# Side-chain choices in a minibinder against a Gordonia DUF3263 protein

The starting design was a 78-residue minibinder that sat with its first and third helices, a strand and a loop against the DUF3263 domain-containing protein from Gordonia bronchialis.

Target sequence: MIHNCGVEHMDGLLAFAQRWSRFGGGDAEDIMVEFGLTEEAYFSRVLEVLKSSDLDAVTRETIEHVARRRLLACGSADGRTAS

Starting binder: QREVLRLPNGGPVVVDLPEERRALERLSASLARRASGEDRRRALAILRAARAARSGRSLVAANQAFRELVLRHRRRQQ

Structure prediction before any mutation:
């Protein structure tokens, strides 16, 4: 079996993020169904994948804003919960 | 305490283990409240597994069990 999910998963990840950005980013259960990730893992991955994406600046900033807001809401270490 | 999770369809993700545990706990508890019968019992078992998990590997296994359970539950609701 060939594991070719890295590239395709990244494209699907950003497509999902773009589709749901204006609706708050997607709910945690849908994210788990689609990607097998908790929302913290998903939004962290979105921020990483955005760095190398070819999306236009406005789209990138919109997705980034939503991802950071969602990470803040779940109490992740995005700068406010650092120990 | 950050840890690398190994995902079946994706590359590794670096996460905070306590936050991952809490996220799975919330998901499992939510499903348990909505489900009945075997689906509820399995959701509660996953909640217990999340609480007991001490490694990223344990949490990934519980995540996968939860994902399979949610997919099963959704099919039965159609």
């Amino acid at each position: 079996m060939i594991h070719n999910c890295g590239v395709e998963h990244m494209d699907g990840l950003l497509a999902f993020a773009q589709r749901w950005s204006r609706f708050g980013g997607g709910d945690a259960e849908d994210i788990m169904v689609e990607f097998g990730l908790t929302e913290e893992a998903y939004f962290s991955r979105v921020l990483e994948v955005l760095k190398s994406s070819d999306l236009d600046a406005v789209t990138r900033e919109t997705i980034e804003h939503v991802a950071r807001r969602r990470l803040l809401a779940c109490g992740s270490a995005d700068g406010r919960t650092a120990s | 305490q950050r840890e690398v999770l190994r995902l079946p369809n994706g590359g590794p993700v670096v996460v905070d283990l306590p936050e991952e545990r809490r996220a799975l706990e919330r998901l499992s508890a939510s499903l348990a409240r909505r489900a009945s019968g075997e689906d509820r019992r399995r959701a509660l078992a996953i909640l217990r597994a999340a609480r007991a998990a001490r490694s990223g590997r344990s949490l990934v296994a519980a995540n996968q069990a939860f994902r399979e359970l949610v997919l099963r539950h959704r099919r039965r609701q159609q």

All structures and binding outcomes described here were computed, not measured.

The binder's third helix covered the target's E29, D30, M32 and V33, its first helix lay across A28, E29 and T38, and its second strand touched A41. Each mutant was compared with the parent sequence, meaning the best design up to that point.

## The helical face and the adjoining strand

The first mutant combined E to R at position 19 with F to D at position 66, and computed binding went down sharply. Binder E19 had only grazed target E40, while F66 had rested on target M32. No reliable pose emerged. Putting a carboxylate against methionine was a plausible cause, but the replacements were not separated.

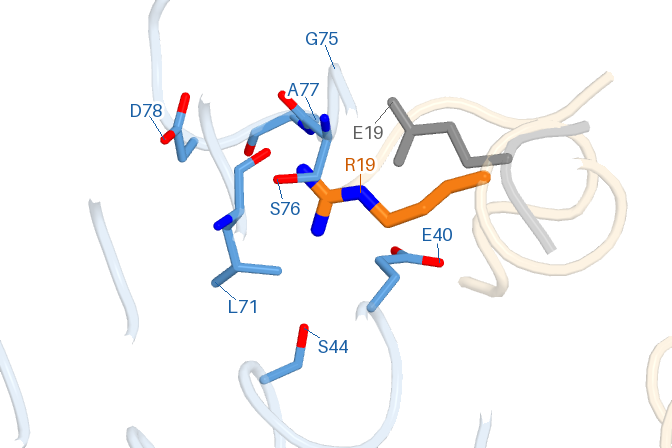
E to R at position 19, overlaid on the parent pose near target E40, G75 and S76, with the old side chain gray, the new one orange and target residues blue. Throughout, dashed lines are the polar contacts of just the one model drawn; only those that persist from model to model count as bonds in the text.

A to E at position 23 also sent computed binding far down. This first-helix alanine had fitted against target T38. The mutant could not be placed confidently, perhaps because glutamate needed more room and brought negative charge near target E39 and E40.

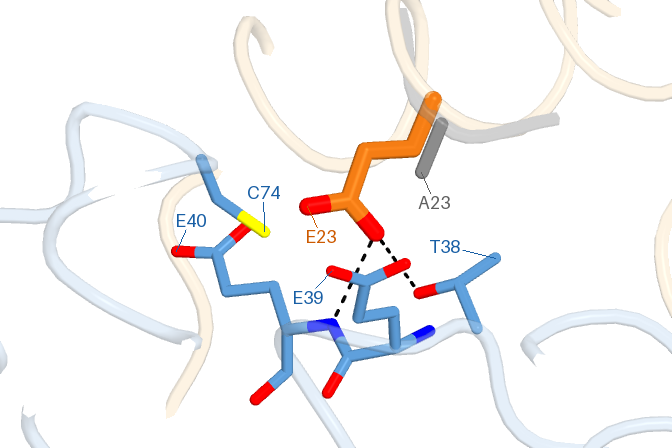
A to E at position 23, beside target T38, E39 and E40.

With E to R at position 20 and R to Q at position 34, computed binding fell steeply. Binder E20 had hydrogen-bonded to target T38, and binder R34 had formed a salt bridge with target E29. Disturbing either could explain why no convincing complex formed.

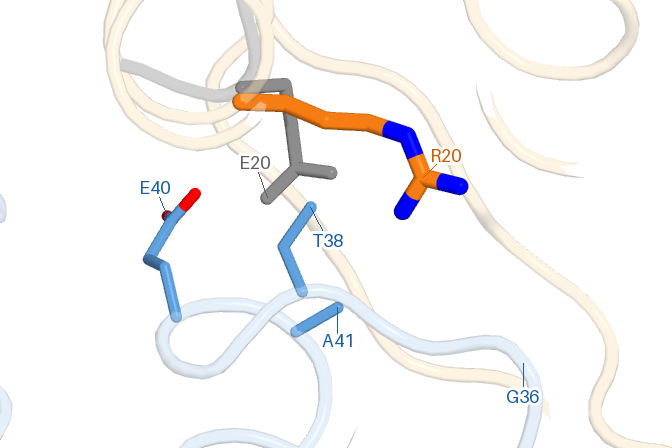
E to R at position 20, overlaid on the parent pose near target T38 and E40.

R to K at position 74 brought a large drop in computed binding. From the third helix, the arginine had bridged to target E29 and D30. Lysine kept the charge but gave no dependable pose, suggesting that these acids needed arginine's reach and broad guanidinium group.

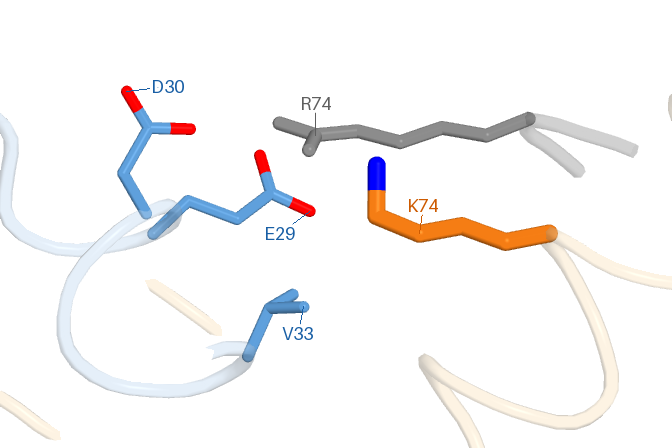
R to K at position 74, with target E29, D30 and V33.

Pairing E to H at position 19 with R to F at position 74 lowered computed binding greatly. The mutant's placement was uncertain. Phenylalanine could not supply the salt bridges to target E29 and D30, making it the likelier cause, though the histidine may have contributed.

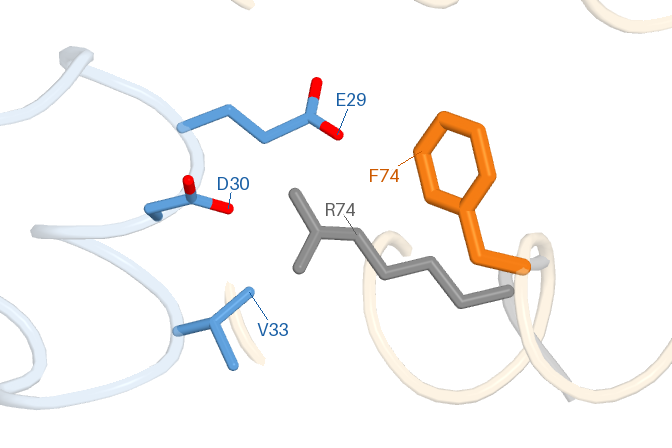
R to F at position 74, overlaid on the parent pose near target E29, D30 and V33.

V to I at position 15 together with R to Y at position 26 took computed binding far down. Binder V15 had touched target A41, while R26 only brushed target E39 and C74. These modest contacts did not explain so large a loss, and there was no trustworthy pose to inspect.

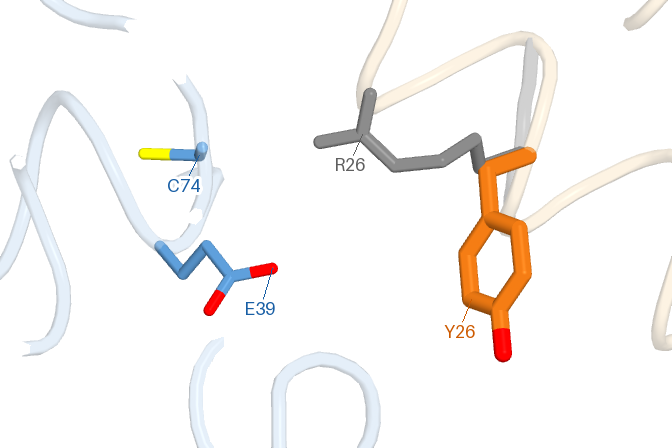
R to Y at position 26, overlaid on the parent pose near target E39 and C74.

## The loop before the second strand

G to P at position 11 raised computed binding. Glycine had made no steady contact, whereas proline lay against target R45 and hydrogen-bonded to it through the backbone. Proline's ring restricts backbone rotation, so it may have held the loop in a suitable shape. This mutant became the parent sequence.

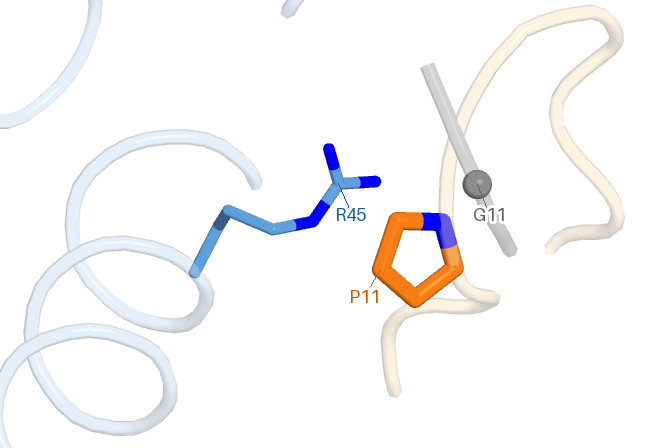
G to P at position 11, beside target R45.

## Around target M32

N to R at position 63 left computed binding about level. Like asparagine, arginine touched target M32, and it added a hydrogen bond to the backbone of target G36. Nearby, binder R67 shifted its packing from target V33 to G36. The rearrangement brought no clear benefit, and N63 stayed.

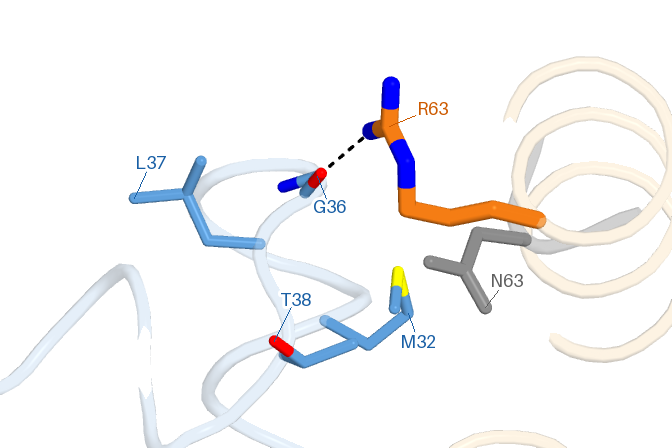
N to R at position 63, with target M32, G36 and T38.

After R to D at position 67, computed binding plunged. Arginine had lain across target M32 and V33 and hydrogen-bonded to their backbone. Aspartate, which gave no reliable pose, is short and cannot donate such bonds, and the acidic surroundings probably repelled it.

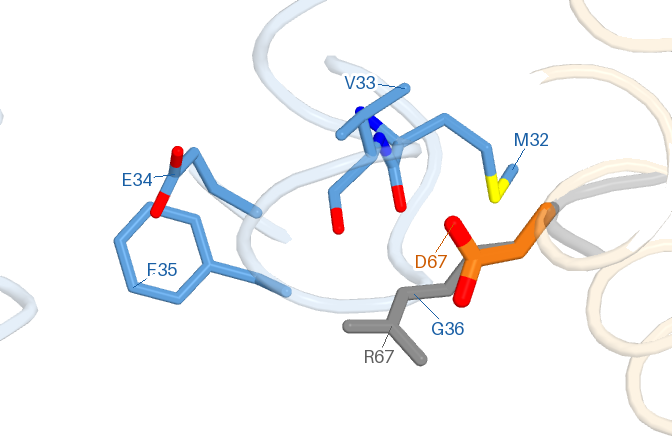
R to D at position 67, overlaid on the parent pose near target M32, V33 and E34.

L to R at position 27 drove computed binding down heavily. Leucine had nestled against target A28, E29 and M32, and the mutant had no settled placement. Despite the nearby acid, this spot appeared to want a nonpolar side chain.

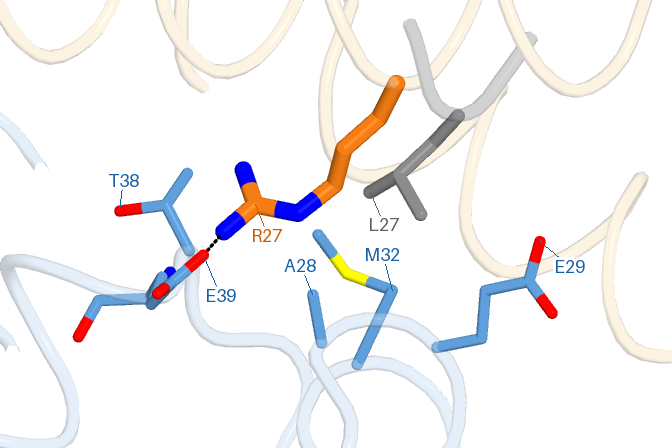
L to R at position 27, facing target A28, E29 and M32.

With N to F at position 63, computed binding went down. The ring kept contact with target M32 and reached T38, but binder L27 lost its contact with M32. The added bulk may have disturbed neighboring packing.

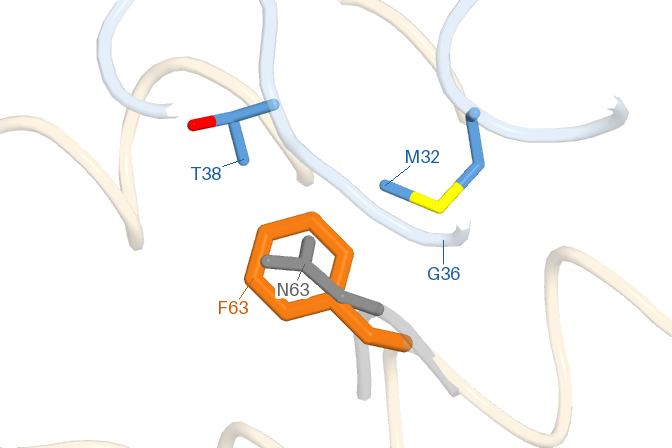
N to F at position 63, near target M32, G36 and T38.

L to V at position 27 moved computed binding up. Valine still touched target A28 and E29 but no longer reached M32. Meanwhile binder N63 gained a hydrogen bond to the backbone of target G36, and binder R67 and R74 gained packing against target G36 and V33, respectively. The smaller side chain may have let the third helix settle better. V27 joined P11 in the parent sequence.

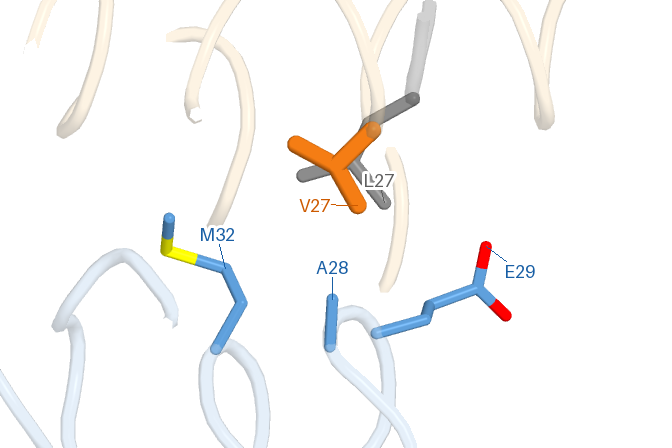
L to V at position 27, facing target A28, E29 and M32.

## The acidic patch and the R45 edge

R to Y at position 34 plus R to E at position 74 cut computed binding severely. Both arginines had paired with target E29, and R74 also with D30. No credible complex remained, consistent with removing those salt bridges and setting an acid opposite acids.

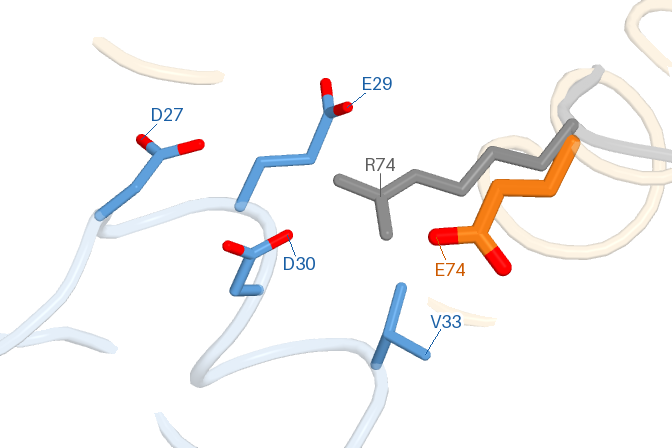
R to E at position 74, overlaid on the parent pose near target D27, E29 and D30.

On the reversion of P to G at position 11, computed binding went far down. Proline had provided packing and a backbone hydrogen bond at target R45, and without it the pose became uncertain. This supported the idea that a stiffer loop helped.

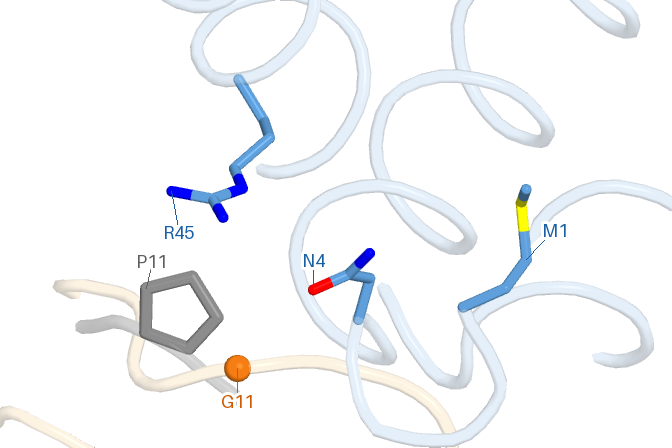
P to G at position 11, with target M1, N4 and R45.

## Along target T38 and E40

V to T at position 13 with E to N at position 20 left computed binding essentially unchanged. Threonine traded valine's contact with target A41 for L37 and added a hydrogen bond to R45. Asparagine hydrogen-bonded to the backbone of target G36, where glutamate had bonded to T38. The pose shifted, adding packing on target M32 but breaking the salt bridge from binder R26 to target E39. Gains and losses apparently cancelled, and neither replacement was kept.

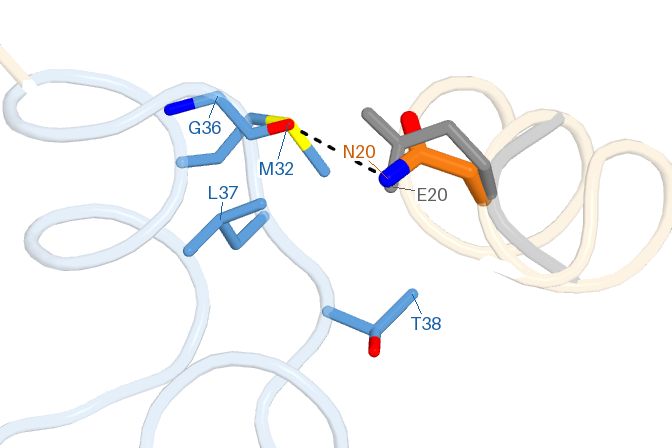
E to N at position 20, with the parent overlaid on the new pose near target G36, L37 and T38.

E to A at position 19 combined with V to L at position 27 lifted computed binding. Glutamate had lain against target E40, G75 and S76, whereas alanine touched E40, C74 and S76. Binder R22 gained hydrogen bonds to the backbone of target C74 and G75, and leucine regained target M32. Removing an acid beside E40 plausibly helped, especially as leucine had earlier trailed valine, but alanine was never tested alone. Both replacements were kept.

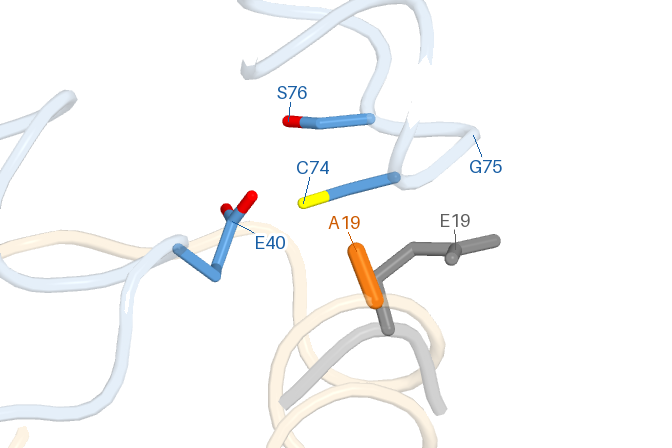
E to A at position 19, with target E40, C74, G75 and S76.

## The interface as a whole

That mutant was the best overall, with computed binding far above the start, although only P11 and A19 differed.

Final binder: QREVLRLPNGPPVVVDLPAERRALERLSASLARRASGEDRRRALAILRAARAARSGRSLVAANQAFRELVLRHRRRQQ

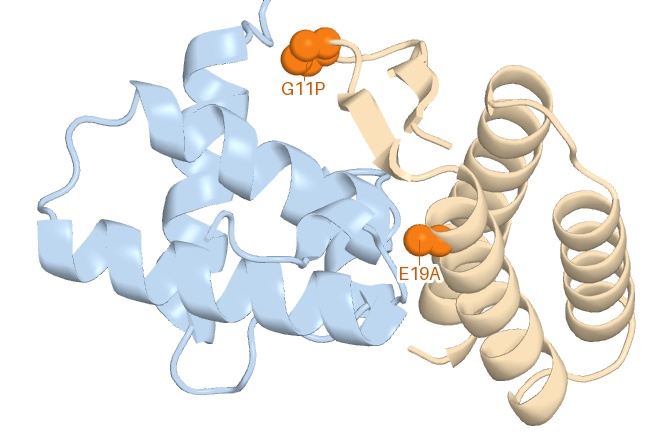
The final complex, with the target pale blue, the binder pale orange and side chains that differ from the start as orange spheres.

The predictions favored arginine at binder position 74 for target E29 and D30, and at 67 for the backbone of target M32 and V33. They also favored proline at 11 against target R45, a small residue at 23 against T38, and valine or leucine at 27. Support for binder A19, R34 and F66 came only from paired replacements.

The choices to avoid, by these predictions, were acids at 23 or 67, arginine at 27, phenylalanine at 63, glycine at 11 and even lysine at 74. This largely acidic site favored positive charge only where the side chain's shape also suited it.